Side-chain edits in a nanobody against a bacterial DUF2442 protein

The target is a bacterial DUF2442 domain-containing protein, or possibly one domain of it. The binding site is largely helical, with contributions from strands and loops, and the binder is a 118-residue nanobody.

Target sequence: MNPYVKAASALPDHRLLLTFENGDERIFDVTPYLERGVFVRLKNPSLFKLVKVVAGSVEWPGEIDLSYDTLYLGSQAAQHPHAA

Starting nanobody: QVQLQESGGGLVQAGGSLRLSCAASGYTSGIYTMGWYRQAPGKEREFVAAINKGGITNYADSVKGRFTISRDNAKNTVYLQMNSLKPEDTAVYYCAAIVIGRYVEVYWGQGTQVTVSS

In silico complex, binder last:
Amino acid sequence: MNPYVKAASALPDHRLLLTFENGDERIFDVTPYLERGVFVRLKNPSLFKLVKVVAGSVEWPGEIDLSYDTLYLGSQAAQHPHAA
Amino acid sequence: QVQLQESGGGLVQAGGSLRLSCAASGYTSGIYTMGWYRQAPGKEREFVAAINKGGITNYADSVKGRFTISRDNAKNTVYLQMNSLKPEDTAVYYCAAIVIGRYVEVYWGQGTQVTVSS
Repeated sequence: MNPYVKAASALPDHRLLLTFENGDERIFDVTPYLERGVFVRLKNPSLFKLVKVVAGSVEWPGEIDLSYDTLYLGSQAAQHPHAA
Repeated sequence: QVQLQESGGGLVQAGGSLRLSCAASGYTSGIYTMGWYRQAPGKEREFVAAINKGGITNYADSVKGRFTISRDNAKNTVYLQMNSLKPEDTAVYYCAAIVIGRYVEVYWGQGTQVTVSS
């Protein structure tokens, strides 16, 4: 079972920084999804930045969502470029 | 609707190699990412490796340098080459795919057993 998302932040170029409940930090690229259905609207950066965690997955306004399974399988481990 | 069928599992001695295959059928045009998970007895299913349609790969730290994921888009098949196998690699290996259609869903295979003896 994939872990649930604990935190999500919008990054430039339609990427998400995700923190999962198991402590993993991962980068998810939303670009491949932007050509389909309701996800087309996320091309607008003002809408994209409104991502939030709901019940372990992420959602944007307008019933646009991605499940924790999709987010984990489709993401890559974050490289320490974000270590402060 | 996507069906995933794994093959290539078996018994191998530590230090050996195996190659797993996962063939997809059904609505294969919607498949974007394919990958592998594994589950050892008494443990939760964990991520192993993934490859997207563009060939970009991602690996769990525990398998980097030993496992290689590859993809044959014409056959809708993903492969996992497992080298330098260790007893801790013993698990049921599950194929998974992200399918982008009207909705985005993850599909799972039935699993193939890999047993690494010392």

Numbering runs sequentially along each chain and follows no antibody scheme. On the target, helices supply P32, Y33, F39, D69, T70, Y72, L73 and G74, strands supply R26 and L66, and loops supply M1, N2, R36, S75, Q76 and A77. The starting nanobody meets this surface with all three CDRs and with its framework residues Y37 and F47.

The structures and binding effects described here are all computed, and however reasonable they look, none has been measured. Each mutant is made from, and compared with, the best design so far, which I call the current lead.

1. N to R at position 58 ranks far worse than the starting design. The nanobody's N58, in CDR2, lies against target Q76 and hydrogen bonds to the backbone of target S75. With arginine the model cannot place the nanobody reliably, so there are no new contacts to read. A long cation may be hard to accommodate so near target R26. The starting design remains the current lead.

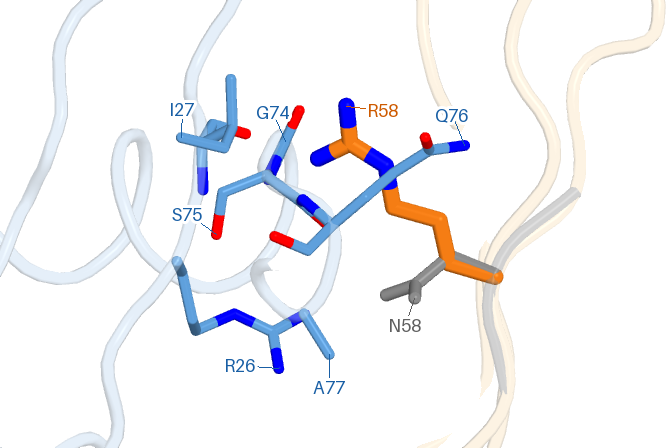
N to R at position 58, laid onto the earlier pose near target R26, S75 and Q76, with the old side chain gray, the new one orange and target residues blue. Only one of the repeated predictions is pictured each time, with dashes for its possible hydrogen bonds; the text goes by what most predictions agree on, which may be fewer bonds.

2. I to V at position 100 has a large positive predicted effect. This CDR3 residue rests on target Y33 and R36 with either side chain, and the nanobody's Y32 now reaches target Y33 as well. Yet this model loses the backbone hydrogen bond from position 100 to target R36, the bond from nanobody N58 to target S75, and the contact of nanobody Y37 with target L73. Having one less carbon may let the loop sit more comfortably, though the contacts hardly explain so large a gain. V100 is carried forward in the new current lead.

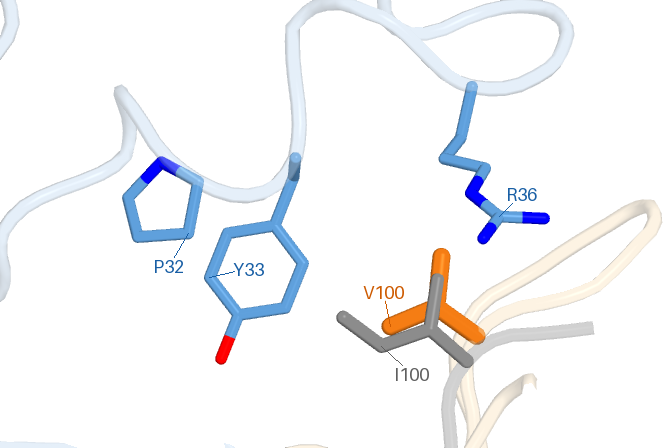
I to V at position 100, with target P32, Y33 and R36.

3. N to R at position 58, now alongside V100, ranks worse. The asparagine only grazes the target here, whereas arginine hydrogen bonds to the backbone of target Y72, L73 and S75 and presses against target R26. Elsewhere, nanobody Y37 regains target L73, and nanobody R102 and Y103 pick up target V38. I infer that forcing a bulky cation against another arginine costs more than these contacts return. N58 stays.

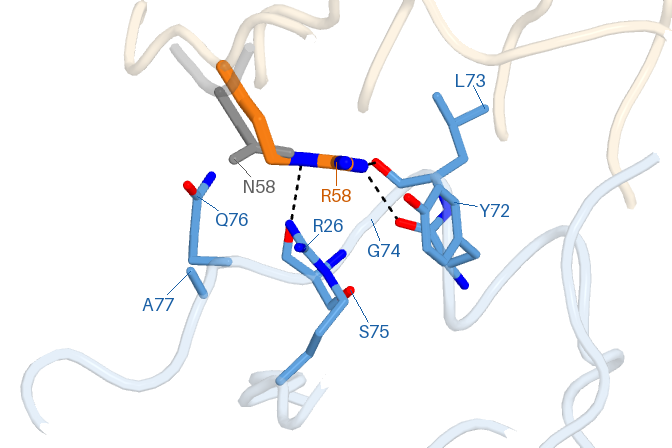
N to R at position 58, with target R26 and the stretch from Y72 to A77.

4. With T to A at position 33, the modelled interaction gets much weaker. The nanobody's T33, in CDR1, leans on target L73, while alanine makes no lasting contact with the target. Threonine's branched side chain probably helps cover the leucine, and a lone methyl falls short. The threonine is retained.

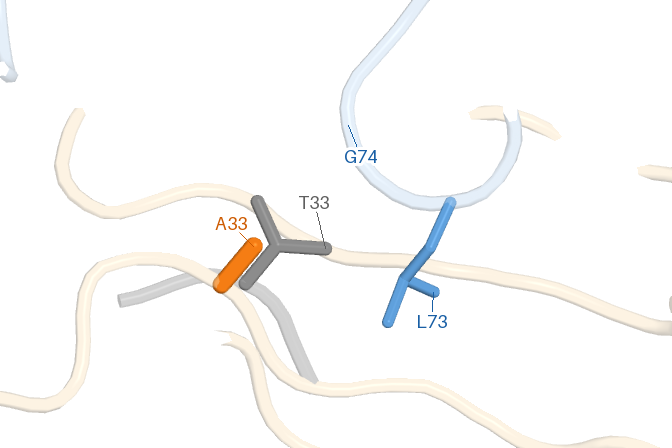
T to A at position 33, with target L73 and G74.

5. I to L at position 56 is predicted to be beneficial. Isoleucine at this CDR2 position only brushes target Q76, but leucine settles against it. The two are isomers, so shape is the likely explanation: branching one carbon farther out may put the methyl groups within better reach of the glutamine. L56 joins V100 in the current lead.

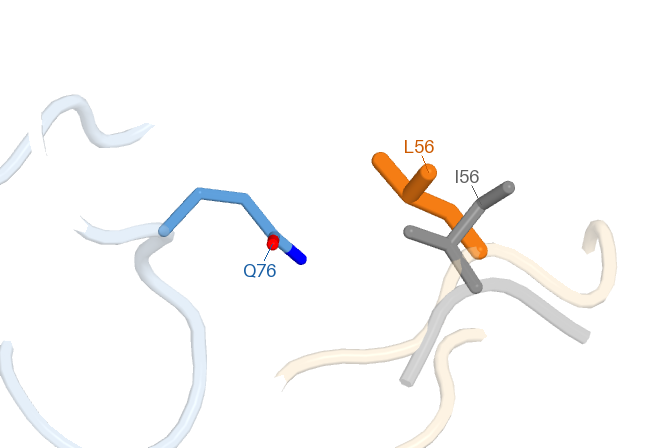
I to L at position 56, with target Q76.

6. N to R at position 58, in the design carrying both L56 and V100, is much less likely to bind, by the model. The asparagine's contact with target Q76 gives way to hydrogen bonds with the backbone of target Y72 and S75, and nanobody R102 and Y103 again engage target V38. The new arginine also lies against target R26 once more, so crowding and charge repulsion remain the plausible cost. The edit is dropped.

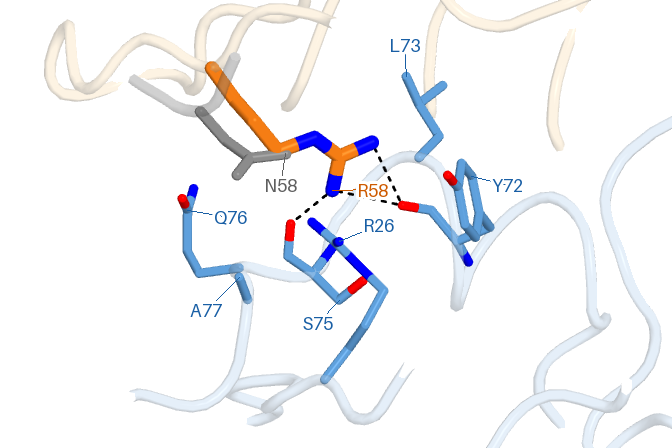
N to R at position 58, with target R26, Y72, L73, S75, Q76 and A77.

7. Y to P at position 27 is predicted to be neutral. The nanobody's Y27, in CDR1, makes only glancing contact with target R36, and proline has no persistent contact at all. Losing the aromatic ring and restricting the backbone evidently matter little at this edge of the interface. The current lead keeps its tyrosine.

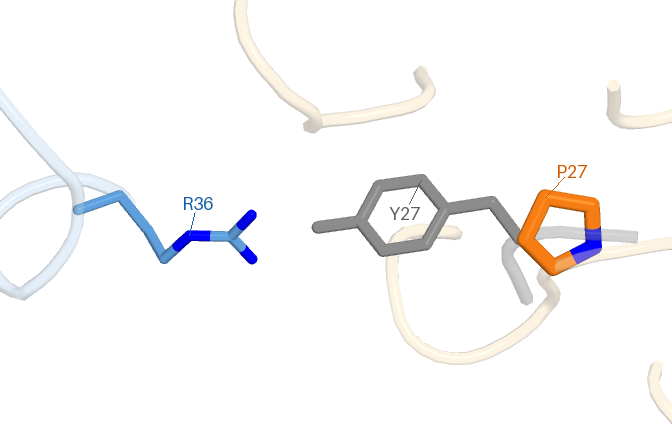
Y to P at position 27, with target R36.

8. V to I at position 100, which restores the original residue, ranks far worse. In the current lead's model, V100 touches target Y33 and R36 and does make a backbone hydrogen bond to R36. Isoleucine keeps the packing and extends to target P32, but lacks the bond. Since the starting design had that bond with isoleucine, its loss is unlikely to be the whole story, and a preference for the smaller side chain fits both comparisons better. Valine stays.

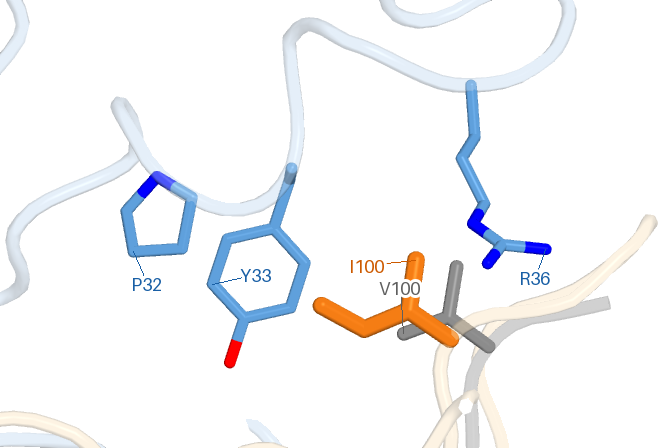
V to I at position 100, with target P32, Y33 and R36.

9. For Y to N at position 32, the predicted effect is negative. The nanobody's Y32, in CDR1, spans target P32 and Y33, while asparagine reaches only Y33. Aromatic rings pack well against proline, and a small amide is probably a poor substitute. New contacts from nanobody R102 and Y103 to target V38 do not make up the difference, and the tyrosine is kept.

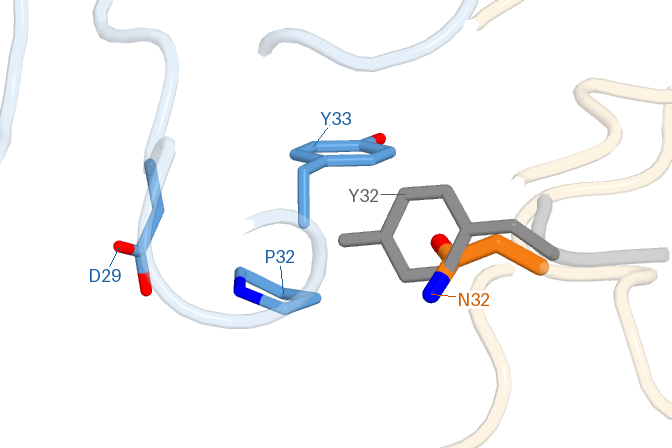
Y to N at position 32, with target D29, P32 and Y33.

10. I to Y at position 98 is predicted to be strongly deleterious. The nanobody's I98, in CDR3, sits among target Y33, T70 and L73, bridging two helical parts of the site. The tyrosine mutant yields no trustworthy complex. I suspect that a rigid ring with a polar tip cannot fit the space that isoleucine fills. The current lead is unchanged.

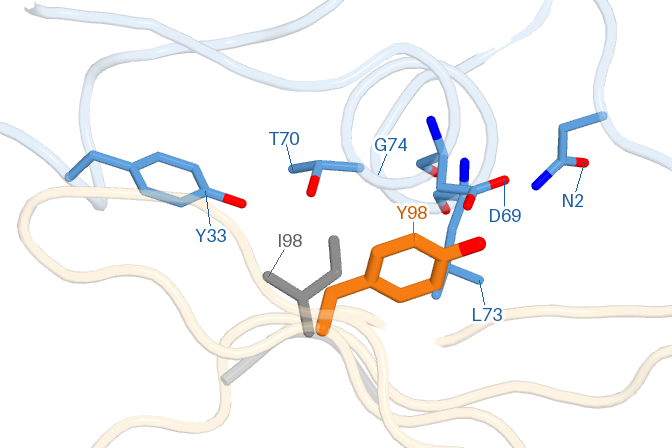
I to Y at position 98, laid onto the earlier pose near target Y33, T70 and L73.

11. N to D at position 58 ranks about the same as the current lead. Aspartate keeps the contact with target Q76 and adds a salt bridge to target R26, while nanobody R45 gains a main-chain hydrogen bond with target M1. Near-identical size and a complementary charge probably explain why it is tolerated. The salt bridge brings no net gain, perhaps because the charged groups must shed water to pair. N58 remains.

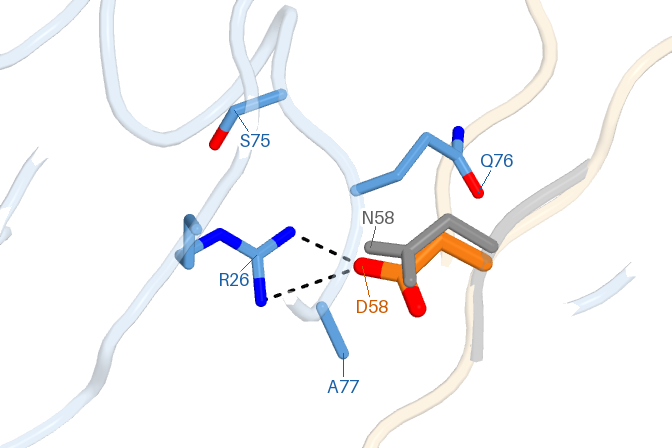
N to D at position 58, with target R26, S75, Q76 and A77.

12. The modelled interaction gets weaker with V to L at position 106. The nanobody's V106, in CDR3, nestles against target D69, T70 and L73, but leucine keeps only D69, and nanobody V104 loses target T70 too. In the framework, Y37 and F47 gain target L73, and R45 trades its packing against target M1 for a main-chain hydrogen bond. The longer side chain seems to disturb how CDR3 seats on this helix, so valine is retained.

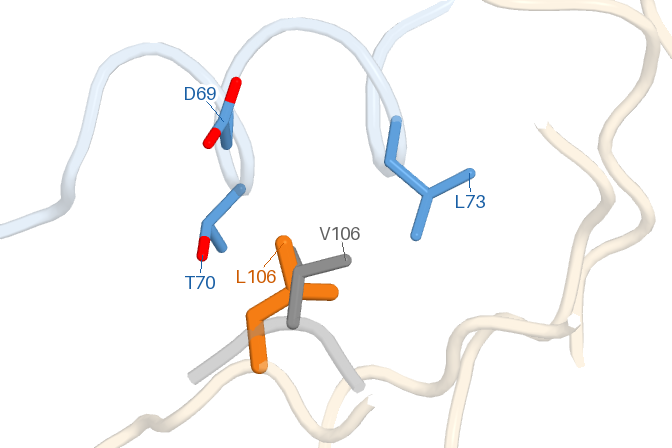
V to L at position 106, with target D69, T70 and L73.

13. L to S at position 56 has a large negative predicted effect. Serine replaces leucine's packing against target Q76 with a hydrogen bond to the same residue, and nanobody R45 again swaps packing for a main-chain bond at target M1. Taken with the isoleucine comparison, this suggests that well-placed nonpolar surface is worth more here than a hydrogen bond that water could equally supply. L56 stays.

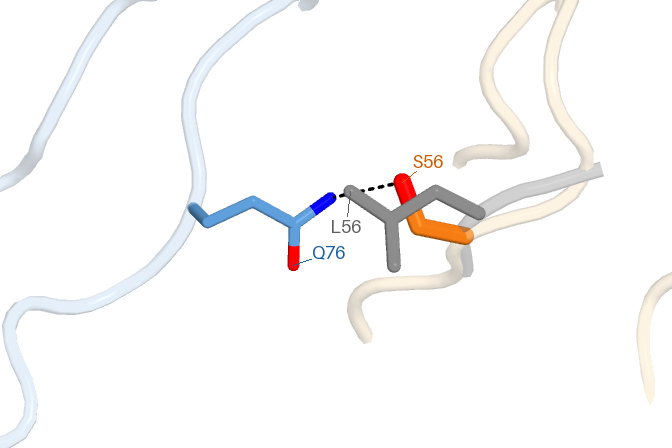
L to S at position 56, with target Q76.

14. With I to V at position 98, the nanobody is far less likely to bind, by the model. Isoleucine contacts target Y33, T70 and L73, and removing just one carbon leaves no dependable binding arrangement to inspect. Valine may underfill a space that tyrosine overfills, which would make this position very particular about shape. I98 is kept.

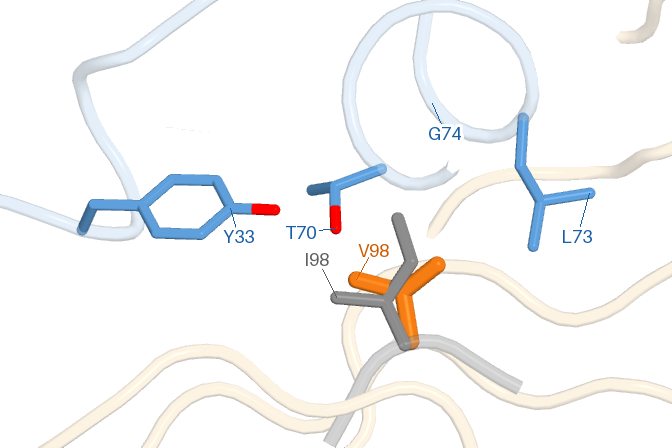
I to V at position 98, laid onto the earlier pose near target Y33, T70, L73 and G74.

15. V to L at position 100 ranks worse. Leucine preserves valine's packing on target Y33 and R36 and the backbone hydrogen bond to R36, but nanobody Y32 loses touch with target Y33. Both leucine and isoleucine thus trail valine, which suggests limited room even though the residue's own contacts look much alike. The current lead keeps V100.

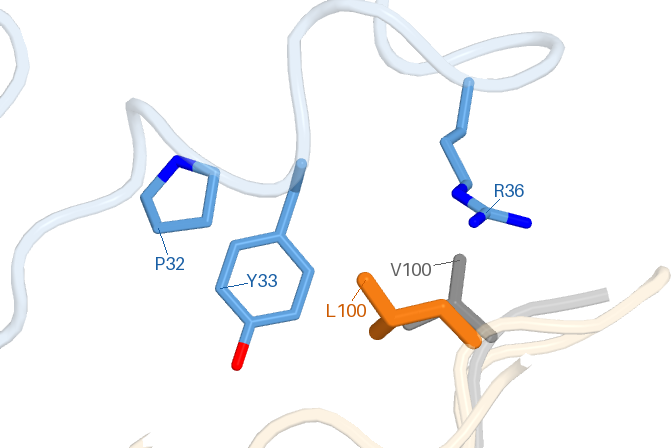
V to L at position 100, with target P32, Y33 and R36.

16. N to Y at position 58 is predicted to be highly deleterious. Asparagine rests against target Q76, whereas the tyrosine mutant cannot be positioned on the target with confidence. Tyrosine is uncharged, so repulsion from target R26 cannot account for every loss at this position. Bulk is the likelier common factor, with asparagine and aspartate small enough to fit. N58 is retained.

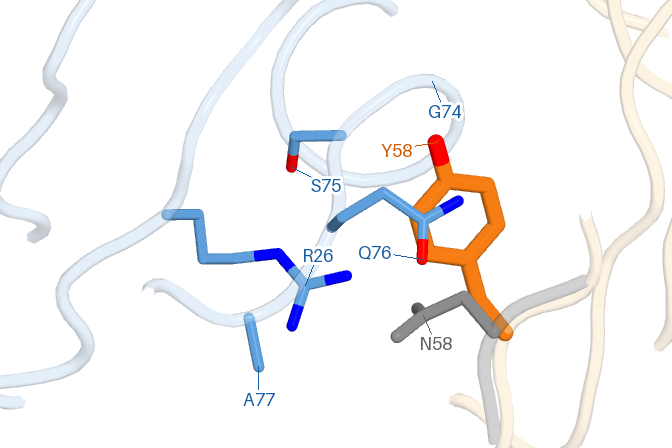
N to Y at position 58, laid onto the earlier pose near target R26, S75 and Q76.

17. V to W at position 106 makes the modelled interaction much weaker. Valine fits against target D69, T70 and L73, and with tryptophan the model settles on no credible complex. Leucine already loses ground here, so the indole probably exceeds the available space by a wide margin. Valine stays.

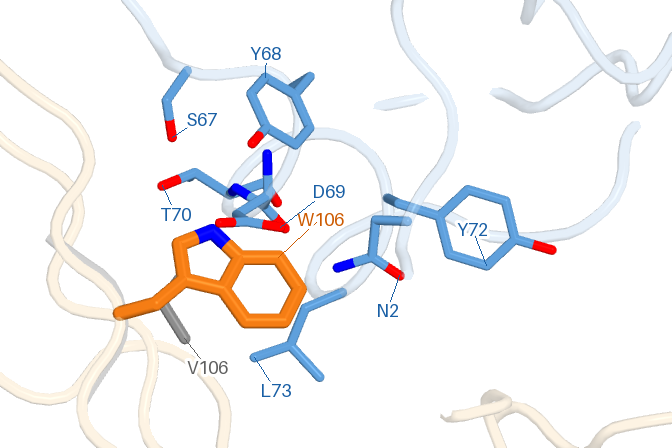
V to W at position 106, laid onto the earlier pose near target D69, T70, Y72 and L73.

18. A to N at position 50 ranks far worse. The nanobody's A50, in CDR2, only skims target L73, yet the asparagine mutant has no reliable placement. Slight contact need not mean spare room: a larger, polar group beside the leucine may clash or be buried without a hydrogen-bonding partner. The alanine is kept.

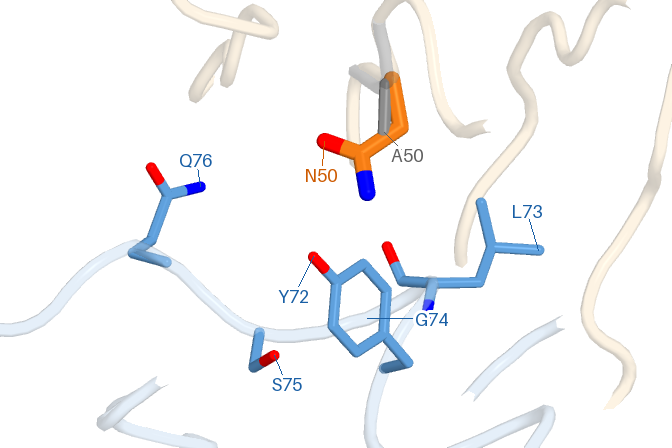
A to N at position 50, laid onto the earlier pose near target Y72 to Q76.

The best design overall carries two edits, I to V at position 100 and I to L at position 56. It ranks far better than the start, and its interface is predicted with confidence.

Final nanobody: QVQLQESGGGLVQAGGSLRLSCAASGYTSGIYTMGWYRQAPGKEREFVAAINKGGLTNYADSVKGRFTISRDNAKNTVYLQMNSLKPEDTAVYYCAAIVVGRYVEVYWGQGTQVTVSS

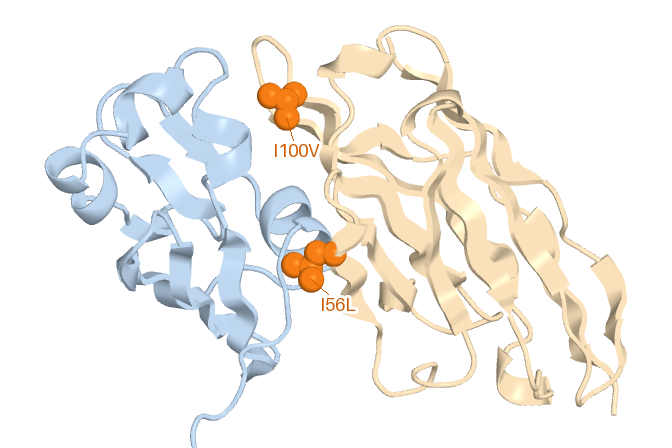
The whole final complex, with the target pale blue, the nanobody pale orange and the side chains that differ from the start as orange spheres.

Against this target, the predictions favor closely fitted aliphatic side chains in CDR3. They favor isoleucine at nanobody position 98, among target Y33, T70 and L73, valine at 100, against target Y33 and R36, and valine at 106, against target D69, T70 and L73. Nanobody V104 also covers target Y33, F39, L66 and T70, while framework Y37, R45 and F47 meet target N2, M1 and Y72 respectively, though none of these four positions was varied.

Around that core, the model prefers tyrosine at nanobody position 32 over target P32 and Y33, threonine at 33 and a small alanine at 50 beside target L73, and leucine at 56 against target Q76. Position 58 does best with a short asparagine or aspartate, and position 27 tolerates proline.

The predictions argue against added bulk at nanobody positions 50, 58, 100 and 106, a positive charge beside target R26, trimming the packing side chains at 32, 33 and 56, and going either larger or smaller at 98. Extra hydrogen bonds or a salt bridge do not by themselves improve predicted binding here, and the fit of each side chain appears to matter more.